# Reading a nanobody interface on a bacterial dioxygenase

A tryptophan sits almost at the end of the target chain, in a loop beside a run of strand residues and a glycine-rich segment. The target was a bacterial aromatic-ring-hydroxylating dioxygenase, possibly one domain of it, and the binder was a nanobody. Every structure and binding effect described here was predicted by computation, not measured.

Target sequence: MTQHDSWLQLSRRALLGRPDASGASRRAIEDLIIAYAWLIDTGDFAGVGALLGAGIVTGGGPPMTGAAAIEQFYRDTLILYEDGTPKTRHIVSNILVDVDDEAGTAIARSSFTALQAVSGLSLQPIAAGRYDDRFERRDGKWCFVERRMHTELVGDLTHHLQPAVLRRISWPG

Starting nanobody: EVQLVESGGGVVQPGGSLRLSCVASRILSRSEFGAWYRQTPGNQRDWLATIQSSGFSFYADSVKGRFTVSRDNAKNTVYLQMNSLRPEDTALYYCRDEDYDYWGQGTLVTVSS

The predicted pose of the binder on its target:
Amino acid sequence: MTQHDSWLQLSRRALLGRPDASGASRRAIEDLIIAYAWLIDTGDFAGVGALLGAGIVTGGGPPMTGAAAIEQFYRDTLILYEDGTPKTRHIVSNILVDVDDEAGTAIARSSFTALQAVSGLSLQPIAAGRYDDRFERRDGKWCFVERRMHTELVGDLTHHLQPAVLRRISWPG
Amino acid sequence: EVQLVESGGGVVQPGGSLRLSCVASRILSRSEFGAWYRQTPGNQRDWLATIQSSGFSFYADSVKGRFTVSRDNAKNTVYLQMNSLRPEDTALYYCRDEDYDYWGQGTLVTVSS
């Protein structure tokens, strides 16, 4: 049974009533999931690298690891505007978390919707999808060890992604 | 033979086209990220393209505009359409299922006049 199968079963386990012993661990993991949205929307790509860099990130090309590599990926991918931000608002929702406090492991699934407003683009959703996440407790702190990013719905990405990146992606039209 | 099987390789002239297929020997119902890589002797495998189950796709700079990745989720098959082939595209082509971390055995593509 792969880790991917565990994510797919997470909503089913919630339906069946989950045994749950740790509210503090859930809040810490939820804070990590939410922190990504704040770091992206403030243009803090070094912070994104630090948040995800001990793990593996998949969804935007070959799997990536390492804080510096992940930071550079965002700097090469996203447009930063004059205020140092991408002028986006990531909304993270539908968060399910399953924690094994004894093993120091956890998985989560969440949805994202990215909104943007810039000159020439009225406030609107530009992408939506989900994150499948895995966590481990290391030295008493929860940290990401894997994030899989699924882009499911696409709007107008032309004000968010650098032109070189737009040339390297496609989606059903 | 149990996991992923690539097919469609062969010898083709420069400017030609080939279509590669990657089929799982059994249904991998949770496979959401399929990828293509290629390898020349003495070098690491180079990533070429990734496709998500939604159809959202990413390409290496060296192949964008010439190669197209696609998938048929009902058949658990990922394809790579290669157009405008060049001699430097000569390589062993691998598919990878990045959810289960499976690799195929590879299919050889030779581009020569």

Numbering runs sequentially along each chain, without an antibody scheme. All swaps were in the nanobody, and each mutant was compared with the parent sequence, meaning the best design up to that point.

## The target's strands and N-terminal helix

The first mutant, Q52M, replaced a CDR2 glutamine that hydrogen-bonded to the backbone of target G59, M149 and T151. Computed binding went down. Methionine rested against G59, H150 and T151 but made none of those bonds. The likely lesson is that exposed backbone needs a polar partner, which a hydrophobic chain of similar length cannot provide.

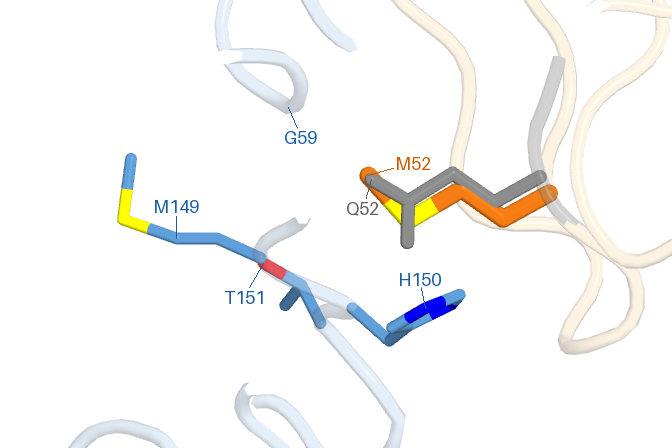
Q52M beside target G59, M149, H150 and T151, with the old side chain in gray, the new one in orange and the target's residues in blue. In every panel, a dashed line is a polar contact in that particular model; a bond that most other predictions lack is treated as absent in the text.

The next mutant combined R30T in CDR1 with Y59D in CDR2. Both old residues bonded through backbone, R30 with target H4 and Y59 with target R168. This pair ranked lower. Both links survived, while T30 also touched L8 and D59 added a backbone hydrogen bond with R168. The contacts do not explain the drop, and neither swap can be singled out.

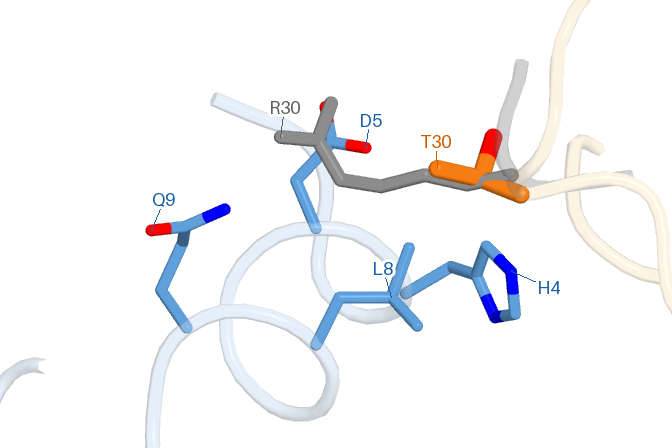
R30T near target H4, D5, L8 and Q9.

R30D was then paired with F56L. Besides the link from R30 to H4, this involved a CDR2 phenylalanine lying against target T151, V154, I169 and W171. The mutant ranked below the parent sequence. D30 kept the H4 bond and touched L8, while L56 no longer reached I169. Leucine may have filled this hydrophobic patch less well than a ring, although the two swaps were not separated here.

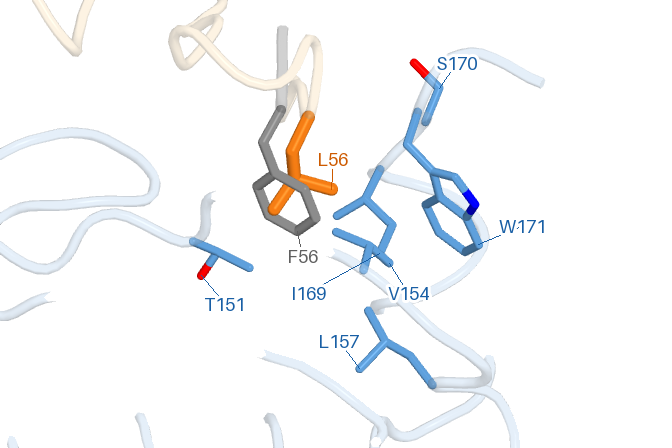
F56L among target T151, V154, L157, I169, S170 and W171.

## The edge of the C-terminal loop

G55E put a side chain on a CDR2 glycine that only grazed target S170, W171 and P172. The result was a fall in computed binding. Glutamate leaned on P172 without finding a charged partner, and nanobody F33 and E98 lost touch with target T58 and P63, respectively.

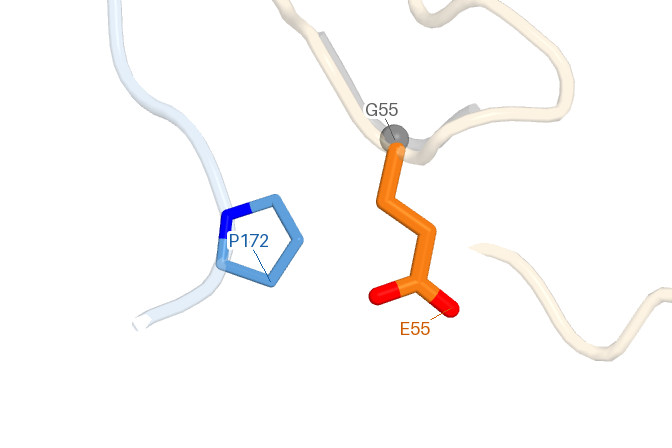
G55E next to target P172.

G55P placed a rigid ring at the same lightly touching glycine. It also ranked lower. Proline likewise lay against P172, and the contact between E98 and P63 again disappeared. Since two very different residues both did worse, the loop probably relied on glycine's small size or backbone freedom.

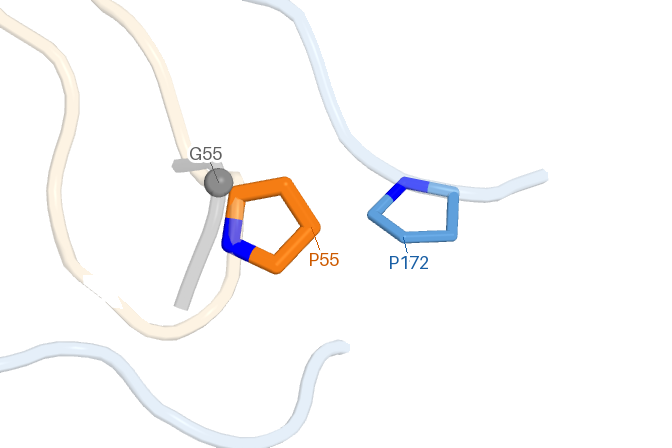
G55P next to target P172.

## The glycine-rich loop and its neighbors

F33W enlarged a CDR1 ring that sat against target T58, G59, R148 and H150. Computed binding was essentially unchanged. Of those partners tryptophan kept only G59, and the neighboring nanobody E32 lost its hydrogen bond to H150. Why these losses cost so little was unclear, but the parent sequence was retained.

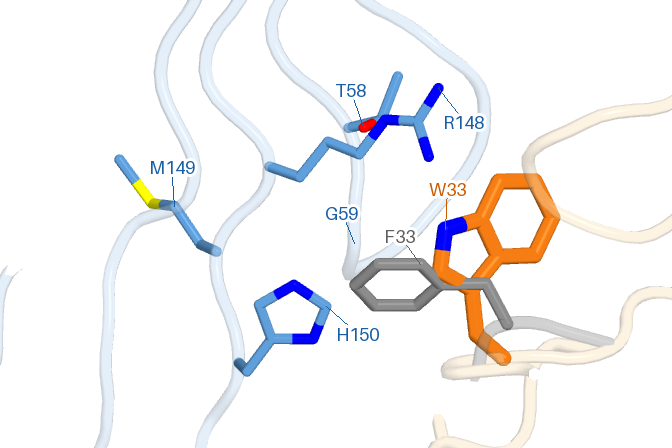
F33W with target T58, G59, R148, M149 and H150.

F58W in CDR2 came together with D99T in CDR3. F58 had covered target G59, G60 and I169, while D99 touched H4 and formed a salt bridge with R148. Computed binding went up, and both swaps entered the parent sequence. W58 spread across G60, G61, F73, V165 and I169, and T99 stayed on H4 while exchanging the salt bridge for a backbone hydrogen bond with R148. Glycines leave room for a broad ring, so burying more hydrophobic surface there is a plausible explanation. Neither swap was tested alone, however.

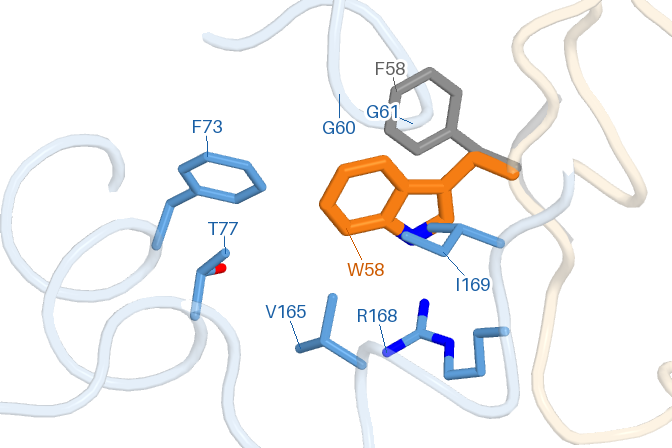
F58W among target G60, G61, F73, T77, V165, R168 and I169.

Another mutant carried Q52R and E98Y. Q52 held its backbone bonds to target G59, M149 and T151 and touched H150, while E98 in CDR3 rested on P63. The design ranked far lower. No reliable binding arrangement emerged, so there were no new contacts to read. Arginine may have been too long for the glutamine's space, and it would have brought positive charge close to target R148, but the tyrosine could also have contributed.

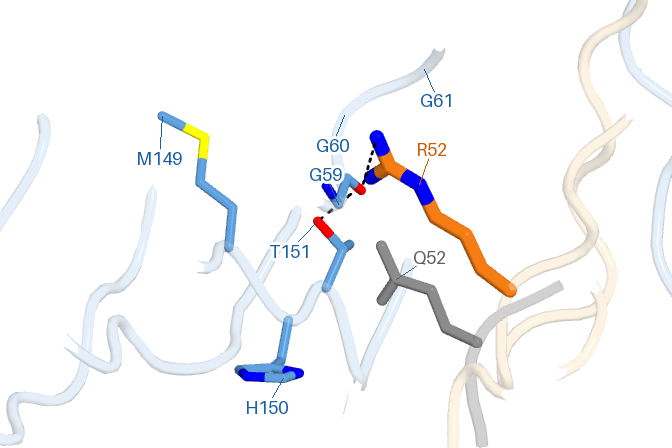
Q52R with target G59, G60, G61, M149, H150 and T151.

## Contacts at the two ends of the target chain

Y100F removed the hydroxyl from a CDR3 tyrosine that touched target T2 and H4 and hydrogen-bonded to D5. The ranking hardly moved, and the swap was not kept. Phenylalanine still met T2 and H4, and nanobody S29 picked up a hydrogen bond to D5. The hydroxyl thus seemed dispensable, perhaps because another donor could stand in.

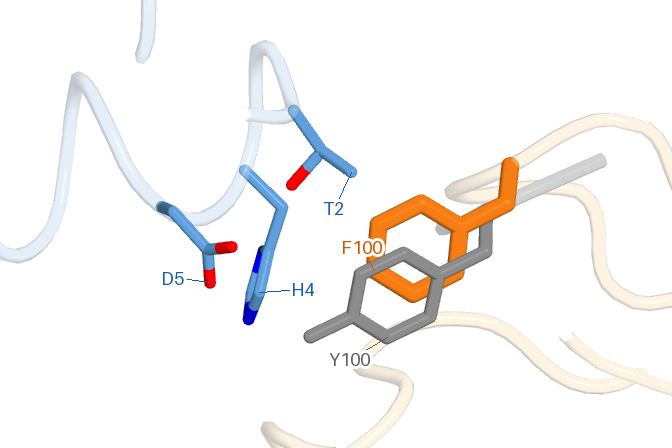
Y100F beside target T2, H4 and D5.

S57P altered a CDR2 serine whose backbone paired with that of target S170. This mutant came out about level with the parent sequence and was set aside. Proline, which has no backbone NH to donate, lost that bond and lay against W171 as the nanobody shifted. Its F56 left target T151 and V154, and its W58 left I169, while S31, E32 and W47 gained contacts with target H150, H4 and P63, respectively. The gains may have offset the losses.

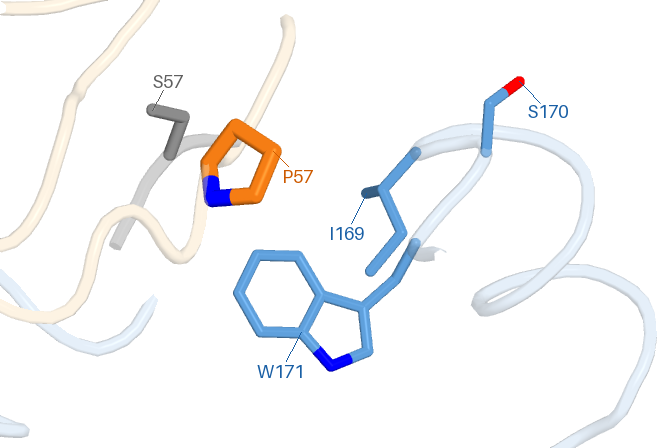
S57P near target I169, S170 and W171.

## The center of CDR2

Q52Y was combined with W58F, changing both the glutamine bonded to target G59, M149 and T151 and the tryptophan spanning G60, G61, F73, V165 and I169. Computed binding fell sharply. The complex could not be modelled with confidence. Phenylalanine had been accommodated at position 58 in the starting nanobody, so suspicion falls more on the bulky Y52, though this mutant did not isolate it. Every replacement of Q52 appeared in a lower-ranking design, consistent with a need for its compact amide.

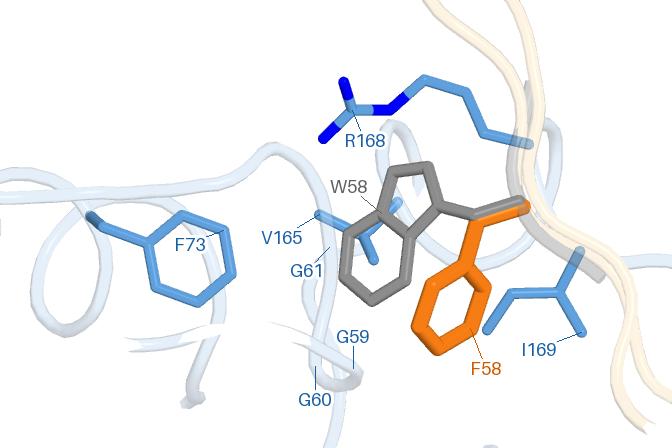
W58F among target G59, G60, G61, F73, V165, R168 and I169.

## CDR1 and the charged face of the strands

R30D was next made alone. In the parent sequence, R30 had a backbone hydrogen bond with target H4 and touched L8. The mutant ranked higher and became the new parent sequence. D30 formed salt bridges with target R109 and R130, plus a backbone hydrogen bond with R130, and the adjacent S31 gained hydrogen bonds to D132 and R148. Replacing a positive charge with a negative one probably let CDR1 settle against these arginines. The same swap had made no such bridges alongside F56L, before W58 and T99 were present, so its effect seemed to depend on context.

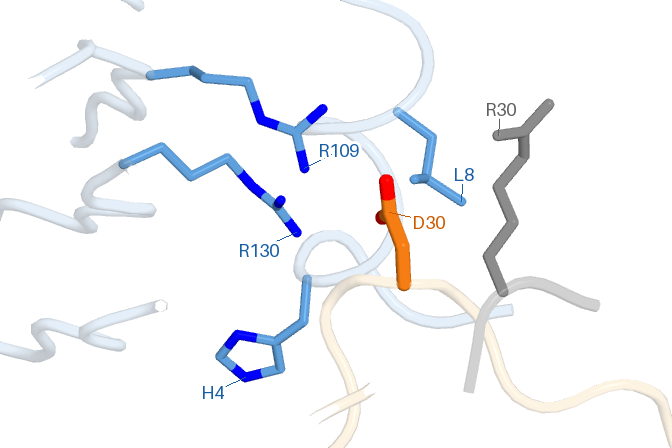
R30D with target H4, L8, R109 and R130.

D30S and Y59V followed as a pair. D30 was bridging to target R109 and R130, while Y59 lay against R168 and paired with its backbone. Down went the computed binding. V59 preserved the R168 contacts, but S30 touched only L8, and S31 lost its bonds to D132 and R148. A salt bridge from nanobody E32 to R130 evidently did not make up the difference. Loss of the aspartate is the likelier cause, although a cost from valine cannot be excluded.

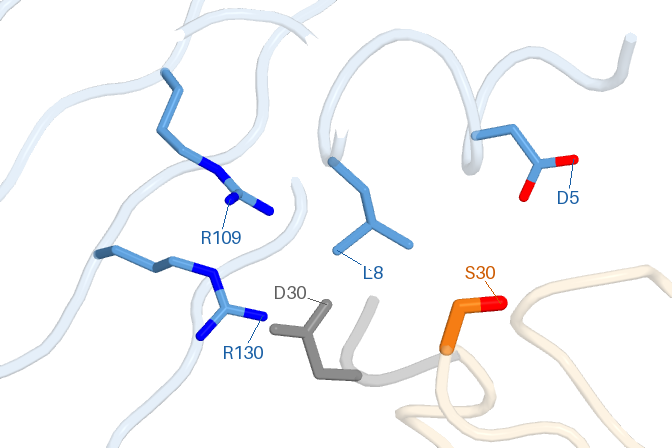
D30S near target D5, L8, R109 and R130.

R26I changed a CDR1 arginine that had no persistent contact with the target. It ranked below the parent sequence. Isoleucine found no steady partner either, yet S31 again lost its bonds to D132 and R148. Direct contacts at position 26 cannot explain this result, and the swap may instead have altered the shape of the loop.

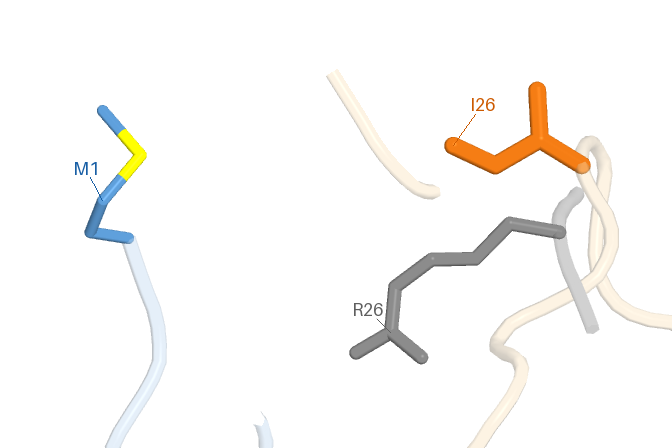
R26I with target M1.

## The patch around W171

F56S put a small polar side chain in place of the ring that lay against target T151, V154, I169 and W171. The mutant ranked far lower. The prediction no longer settled on a trustworthy complex. Serine would leave this largely hydrophobic patch uncovered, and together with the earlier leucine mutant, the result suggested that the ring was an anchor.

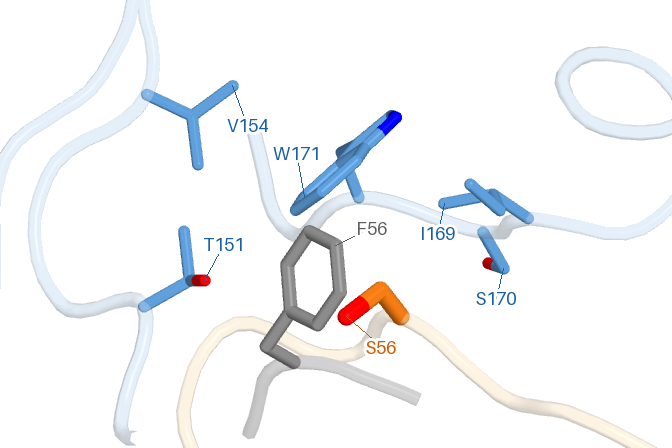
F56S among target T151, V154, I169, S170 and W171.

## What the target wants from a binder

The best design overall carried R30D, F58W and D99T. It ranked higher than the starting nanobody, and its interface was predicted with confidence.

Final nanobody: EVQLVESGGGVVQPGGSLRLSCVASRILSDSEFGAWYRQTPGNQRDWLATIQSSGFSWYADSVKGRFTVSRDNAKNTVYLQMNSLRPEDTALYYCRDETYDYWGQGTLVTVSS

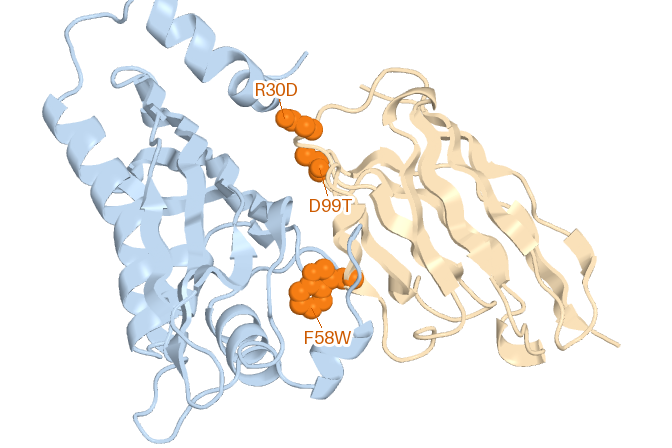
The whole final complex, with the target in pale blue, the nanobody in pale orange and the side chains that differ from the start as orange spheres.

The predictions favor a CDR2 that combines aromatic packing with backbone recognition. They point to phenylalanine at position 56 for the target's T151, V154, I169 and W171, and to glutamine at 52 for the backbone of G59, M149 and T151. Tryptophan at 58 suits the surface from G60 and G61 to F73, V165 and I169, though its gain was seen only together with threonine at 99. In CDR1, they favor aspartate at 30 facing target R109 and R130, with serine at 31 bonding to D132 and R148.

Tryptophan at 33, proline at 57 and phenylalanine at 100 were tolerated without predicted benefit. The predictions argue against shrinking F56, making position 52 hydrophobic or bulky, and giving up G55. They also caution against losing the negative charge at 30, or treating R26 as free to change simply because it makes no steady contact with the target.